Miniprotein binder design against a DUF1398 family protein

The target is a DUF1398 family protein from Polynucleobacter sp.

Target sequence: MIDQNTKTVIEACAQKSHDGLITFPEVLGQLVSVGVQSYFVDYRLAYITYYLNSNEAYQIPTEMPTLPVPSPFKKEEMISAIRRAQGDQVRYPEFLRLTMLAGCVGYTVWITGKHVTYFGAQGETHIEHFPGQ

Starting binder sequence: RRRRRRRSPAARRRRAQIYVQLRAVVELFGFGDGVERAAEAIQREKEASGDDDDDDDVEILRGLLEAQRRNDEALFRRLLEELAA

This is the structural model for those sequences.
């Protein structure tokens, strides 16, 4: 059974991300502190699923842009959106919109693996490693 | 000489969480802008709360930020371990 503090931290991180009040390193620091191993942001379902070191999962709804049709996967546009987010040029809601327009249907943050995998609707992938250490 | 107060169980838990959060950021992203931003955010939140139990934490966080500004990784890591104590 996932305790209430873990759920509260997870929910706050998600809300603060949408509000532009928290950075990606801060989110990962807080998620590690409550035992999160990875999480998947599902654009089509509009949910985030957090996977804990305990093999439990916790899923919350998330806000997603409304777009009528998935776009073809465009790697160059994906990379552009990611670089703009890394440079604080776009906030998380705009990042979601830009990657969705580039054909992204979701992404998994592999915290212990130190990378993010972005997925297209036909199984396309783009992998972004965390910055050098 | 400043009097040391006993910390409440809640204050100890908050301090331990700060330590785990900042250590995780250093492990994932290294010594740099990411951990500086994380420490700044925690400091702002604690100063806004005004909780006396957090006074030592605010001082340690201030020292962490000064060490980061000076690019003094050894001092930063030593101060980070103070949060674990």

All structures and binding outcomes here are computed predictions, not experimental measurements.

Round 1. L28→F changes a leucine in the binder's first helix that rests against target L28, I111, K114 and F130. The predicted outcome for target engagement is an improvement, and this becomes the working design. F28 keeps those partners, reaches target V32 and forms a backbone hydrogen bond with target G132. Binder E27 trades its hydrogen bond to target K114 for a salt bridge, while binder F29 loses target F130. The larger ring probably fills this hydrophobic patch better.

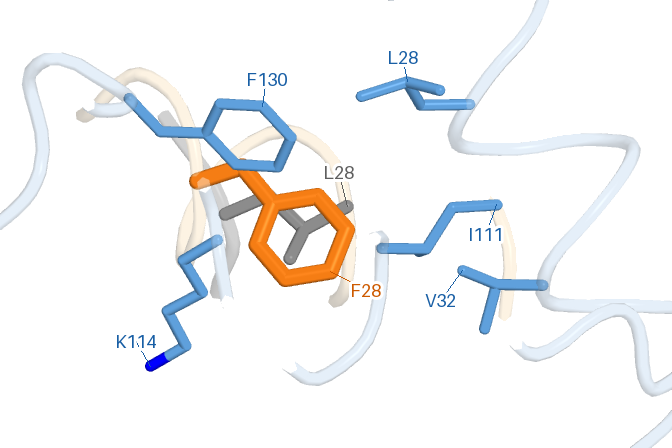
L28→F beside target L28, V32, I111, K114 and F130, with the old side chain gray, the new one orange and target residues blue. Each close-up shows one of several predicted models, with close polar atoms joined by dashes; the text counts only contacts that most of the models share.

Round 2. Q21→H + F28→W alters a first-helix glutamine lying against target G29 and Q30, along with the new phenylalanine. Against the working design, the pair is predicted to make a much poorer binder and is dropped. No reliable binding pose emerges. Tryptophan may be too bulky for the patch, but histidine could also be responsible.

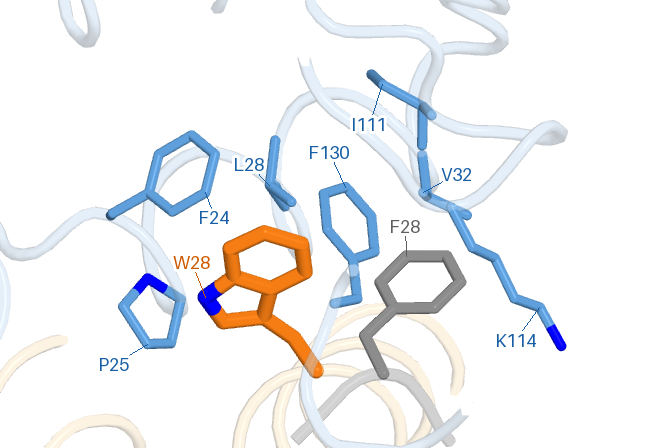
F28→W overlaid on the earlier pose, with target residues including L28, V32, I111 and F130.

Round 3. G34→S replaces a second-helix glycine that only grazes target P25. It leaves the modelled hold on the target tighter and is kept. Serine now sits against P25, so it may fill a small gap, and replacing glycine may also steady the helix.

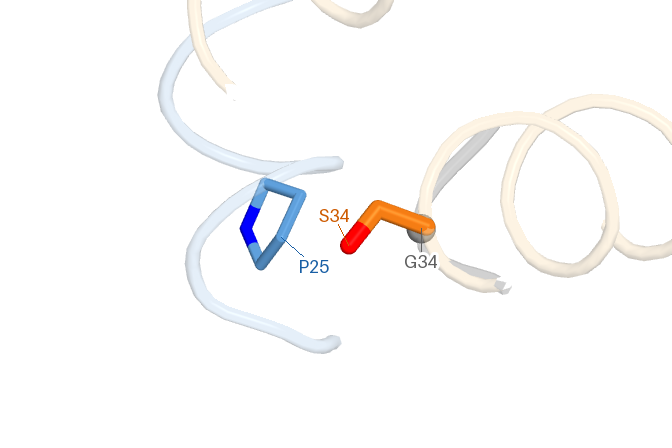
G34→S beside target P25.

Round 4. F29→Y adds a hydroxyl to a first-helix ring nestled among target F24, P25, L28 and P131. The computed outcome is a large loss of engagement, so F29 stays. The binder cannot be placed with confidence. A plausible reason is that this nonpolar pocket offers the hydroxyl neither room nor a hydrogen-bond partner.

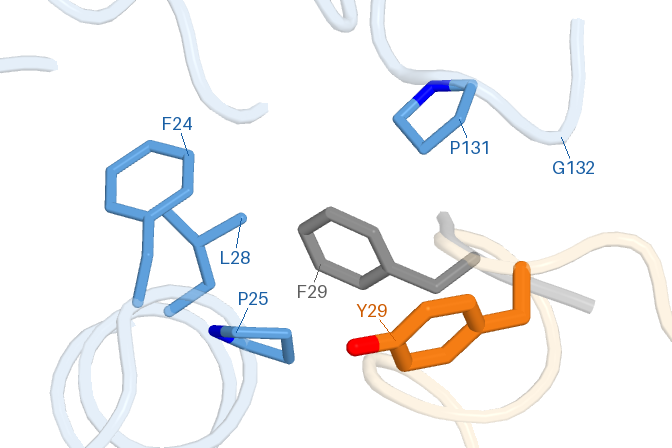
F29→Y with target F24, P25, L28, P131 and G132.

Round 5. R37→L + A41→Y changes two second-helix residues: an arginine salt-bridged to target D88 and an alanine that brushes target E26. The variant is predicted to bind far more poorly than the working design and is set aside. L37 finds no lasting partner, while Y41 hydrogen-bonds to target K16 and lies against target I22 and E26. These contacts may fail to repay the lost salt bridge, or the ring itself may fit badly.

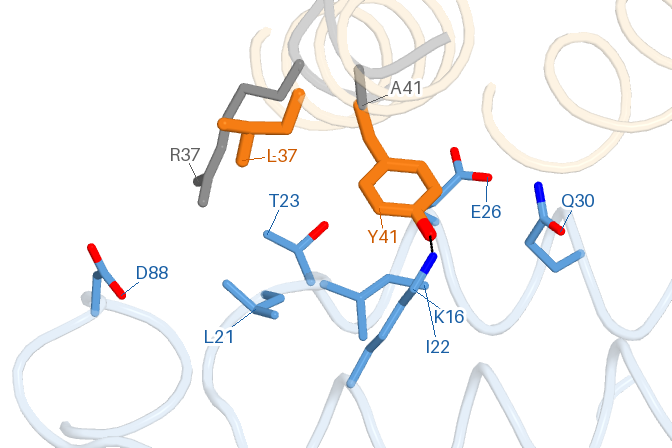
R37→L + A41→Y with target residues including K16, I22, E26 and D88.

Round 6. G30→Q puts a side chain on a binder loop glycine that lightly touches target G132. It leaves the predicted hold much looser, and glycine is retained. There is no dependable pose to inspect, but the turn between the helices may need glycine's backbone freedom.

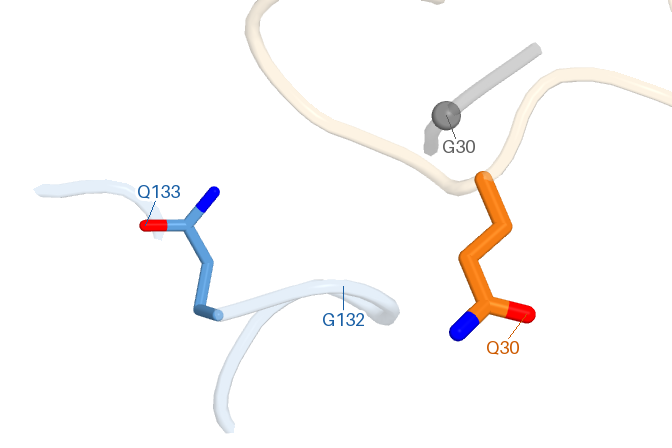
G30→Q near target G132 and Q133.

Round 7. A41→F changes only the alanine at the edge of target E26. The expected result for binding is a large loss, and the mutation is discarded. No trustworthy pose results. Since binder R37 is present this time, a large ring at position 41 appears harmful in itself and may have contributed in round 5.

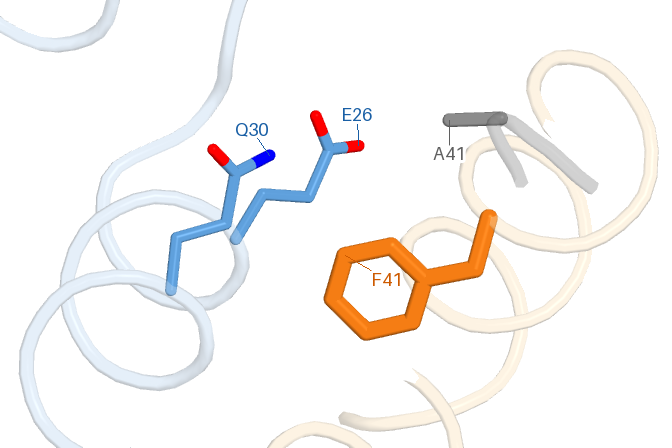
A41→F overlaid on the earlier pose, near target E26 and Q30.

Round 8. Q17→R + Q43→L replaces a first-helix glutamine that skims target S33 and a second-helix glutamine with no lasting target contact. The pair is predicted to make a better binder, and both join the working design. R17 only brushes target N5 and S33, and L43 gains no partner. The contacts do not explain the gain, and neither mutation can be credited alone.

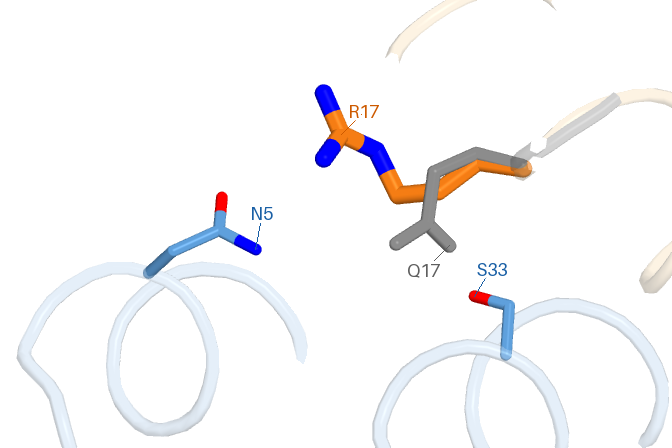
Q17→R near target N5 and S33.

Round 9. V20→L lengthens a first-helix side chain that rests on target V32 and S33. It leaves the computed hold about as it was, and the working design keeps valine. Leucine touches S33 but loses V32, suggesting that this particular contact is dispensable.

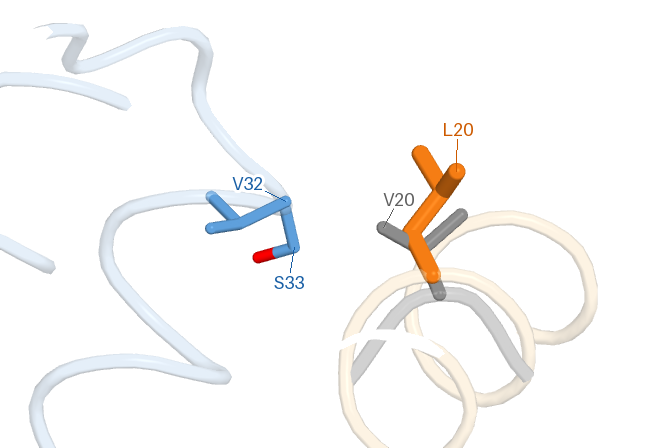
V20→L beside target V32 and S33.

Round 10. R37→D + A38→N reverses the charge paired with target D88 and enlarges a second-helix alanine that grazes target E26. The predicted outcome is a steep loss of engagement, and neither is kept. N38 settles against E26 and binder R17 against target S33, but the salt bridge is gone. Aspartate may also be repelled by this acidic stretch of the target, although its effect is not isolated.

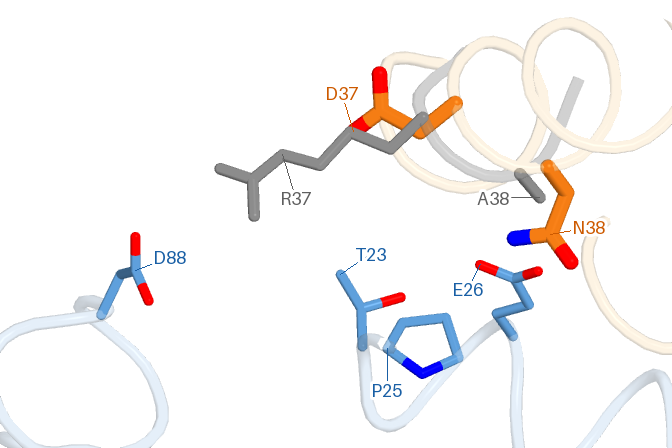
R37→D + A38→N with target T23, P25, E26 and D88.

Round 11. V25→F + F28→Y + F29→E changes a first-helix valine resting on target P25 and both rings on the hydrophobic patch around target L28. Against the working design, this is modelled as a far poorer binder and is dropped. Its placement is uncertain. Burying a charge at position 29 is a likely cost, though either other mutation could add crowding.

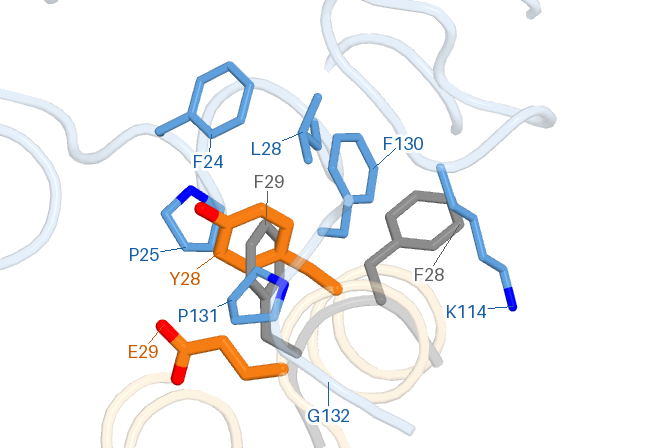
F28→Y + F29→E with target residues including F24, P25, L28, F130 and P131.

Round 12. V20→Q + F28→L + F29→M replaces the valine on target V32 and S33 and the same two rings. The set leaves the predicted grip much looser and is not kept. Q20 and binder L28 both lose target V32, and the backbone bond to target G132 disappears, while M29 keeps the partners of F29. The result agrees with round 1's preference for phenylalanine at 28, and flexible methionine may fill its pocket less well than a ring.

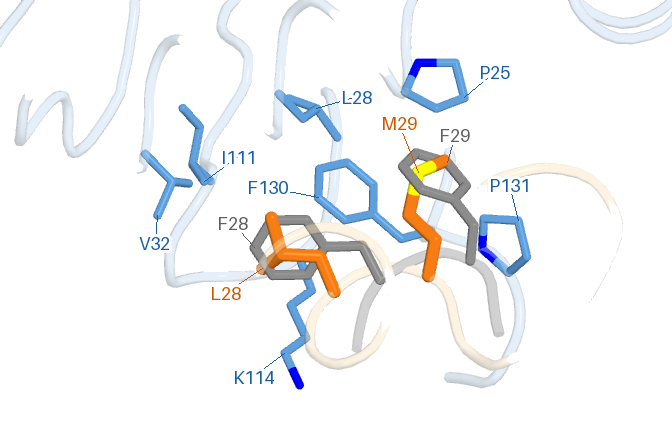
F28→L + F29→M with target residues including P25, L28, V32, I111 and F130.

Round 13. E27→D + F29→M + A38→E alters the first-helix glutamate paired with target K114, the ring by target F24 and P25, and the alanine near target E26. The computed outcome is a large loss, and the working design stands. Without a reliable pose, the cause stays open. Aspartate may fall short of K114, methionine may pack less well, or the new glutamate may repel E26.

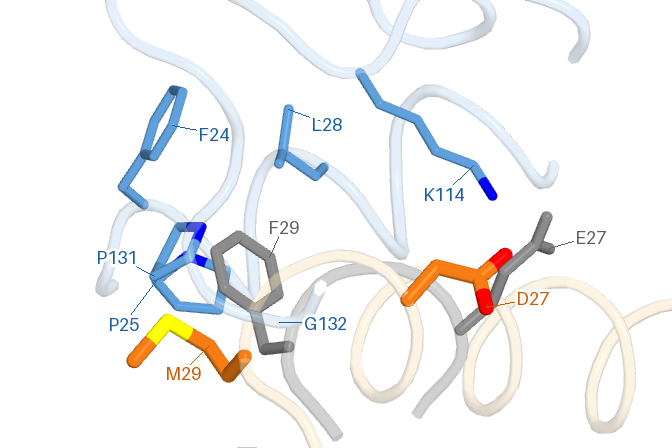
E27→D + F29→M with target residues including F24, P25, L28 and K114.

Round 14. V20→L + Q21→A + V26→Y changes three first-helix residues: V20 touches target V32 and S33, Q21 touches target G29 and Q30, and V26 has no consistent target partner. Together they are predicted to make a better binder, and all are carried forward. L20 keeps only S33, A21 keeps only G29, Y26 gains no partner, and binder R17 now rests on target S33. Because V20→L alone is neutral, the gain may come from helix-favoring alanine or an effect of tyrosine within the binder, but neither is isolated.

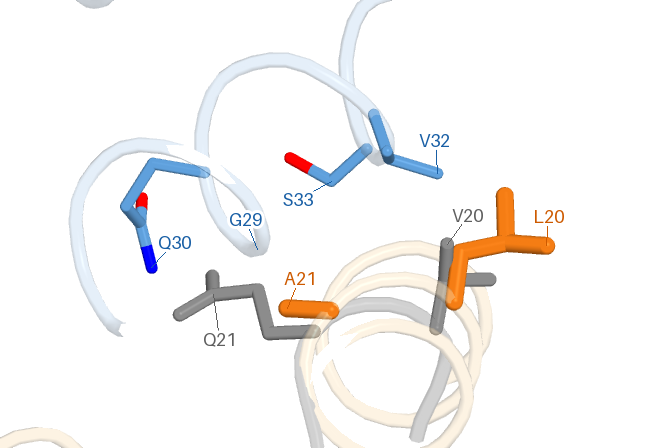
V20→L + Q21→A with target G29, Q30, V32 and S33.

Round 15. R23→K swaps one positive side chain for another at a first-helix site with no stable target contact. It leaves the modelled hold essentially unchanged, and arginine stays. Lysine likewise finds no target partner. A salt bridge from binder E45 to target K16 is lost, which suggests that this pairing contributes little.

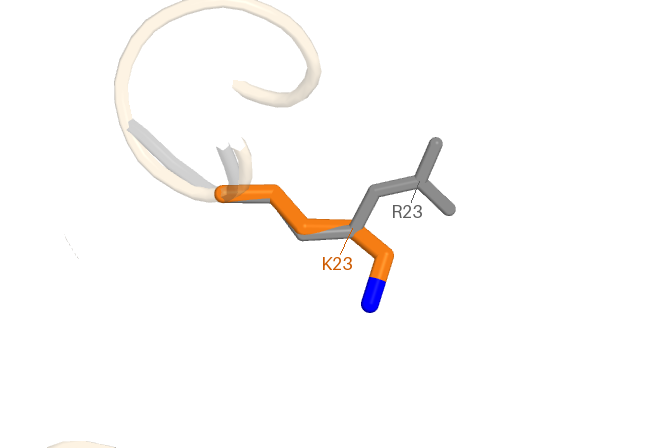
R23→K, with no target residue close enough to be drawn.

Round 16. A21→Q + F28→L restores two starting residues, replacing the alanine on target G29 and the ring that reaches target V32. The predicted outcome for engagement is a loss, and neither is adopted. Q21 regains target Q30. Binder L28 loses V32 and hydrogen-bonds to target Q133 instead of G132. Binder E27 loses its salt bridge to target K114, and binder R17 its packing against target S33. This fits the idea that F28 helps seat the helix, though Q21 may share the cost.

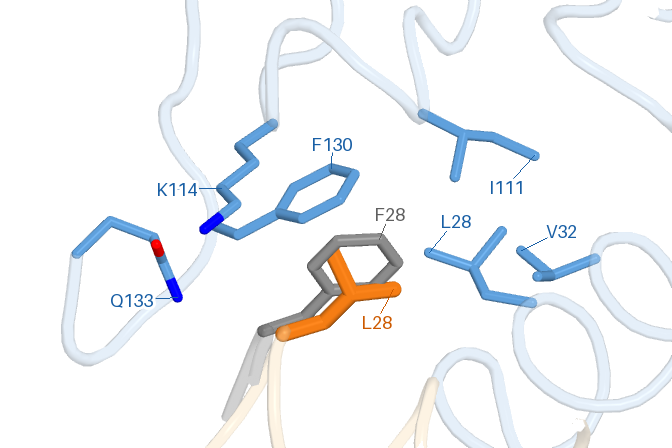
F28→L with target L28, V32, I111, K114, F130 and Q133.

The best design overall comes from round 14 and is predicted to bind far better than the start, with a confidently modelled interface. It carries Q17→R + V20→L + Q21→A + V26→Y + L28→F + G34→S + Q43→L.

Final binder sequence: RRRRRRRSPAARRRRARIYLALRAVYEFFGFGDSVERAAEAILREKEASGDDDDDDDVEILRGLLEAQRRNDEALFRRLLEELAA

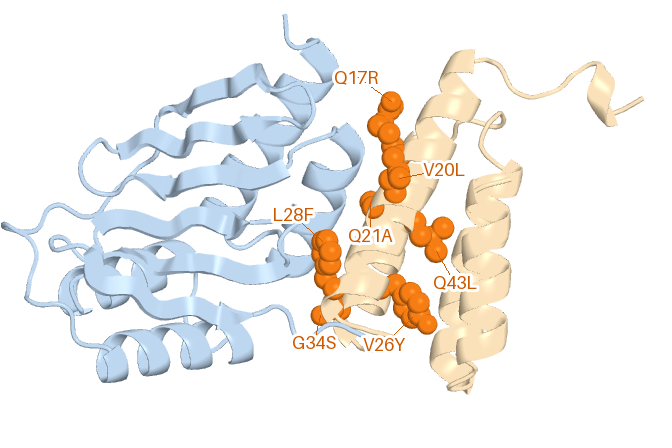
The final complex, with the target pale blue, the binder pale orange and side chains that differ from the start as orange spheres.

The predictions favor a helix that presents two phenylalanines to the target's hydrophobic patch. Binder F28 covers target L28, V32, I111 and F130, while binder F29 sits among target F24, P25, L28 and P131. Small side chains surround them, with binder A21 on target G29, A24 on target V32, and V25 and S34 on target P25. At the rim, the favored designs pair binder E27 with target K114 and binder R37 with target D88, although neither charge is tested alone. Binder position 20 accepts valine or leucine, and position 23 arginine or lysine. R17, A21, Y26 and L43 are supported only as parts of combinations.

In the binder, the predictions argue directly against leucine at 28, tyrosine at 29, glutamine in place of the loop glycine at 30, and phenylalanine at 41. With less certainty, because the mutations come in groups, they also disfavor larger rings at 28, methionine or glutamate at 29, loss of the positive charge at 37, and acidic side chains facing target E26 and D88.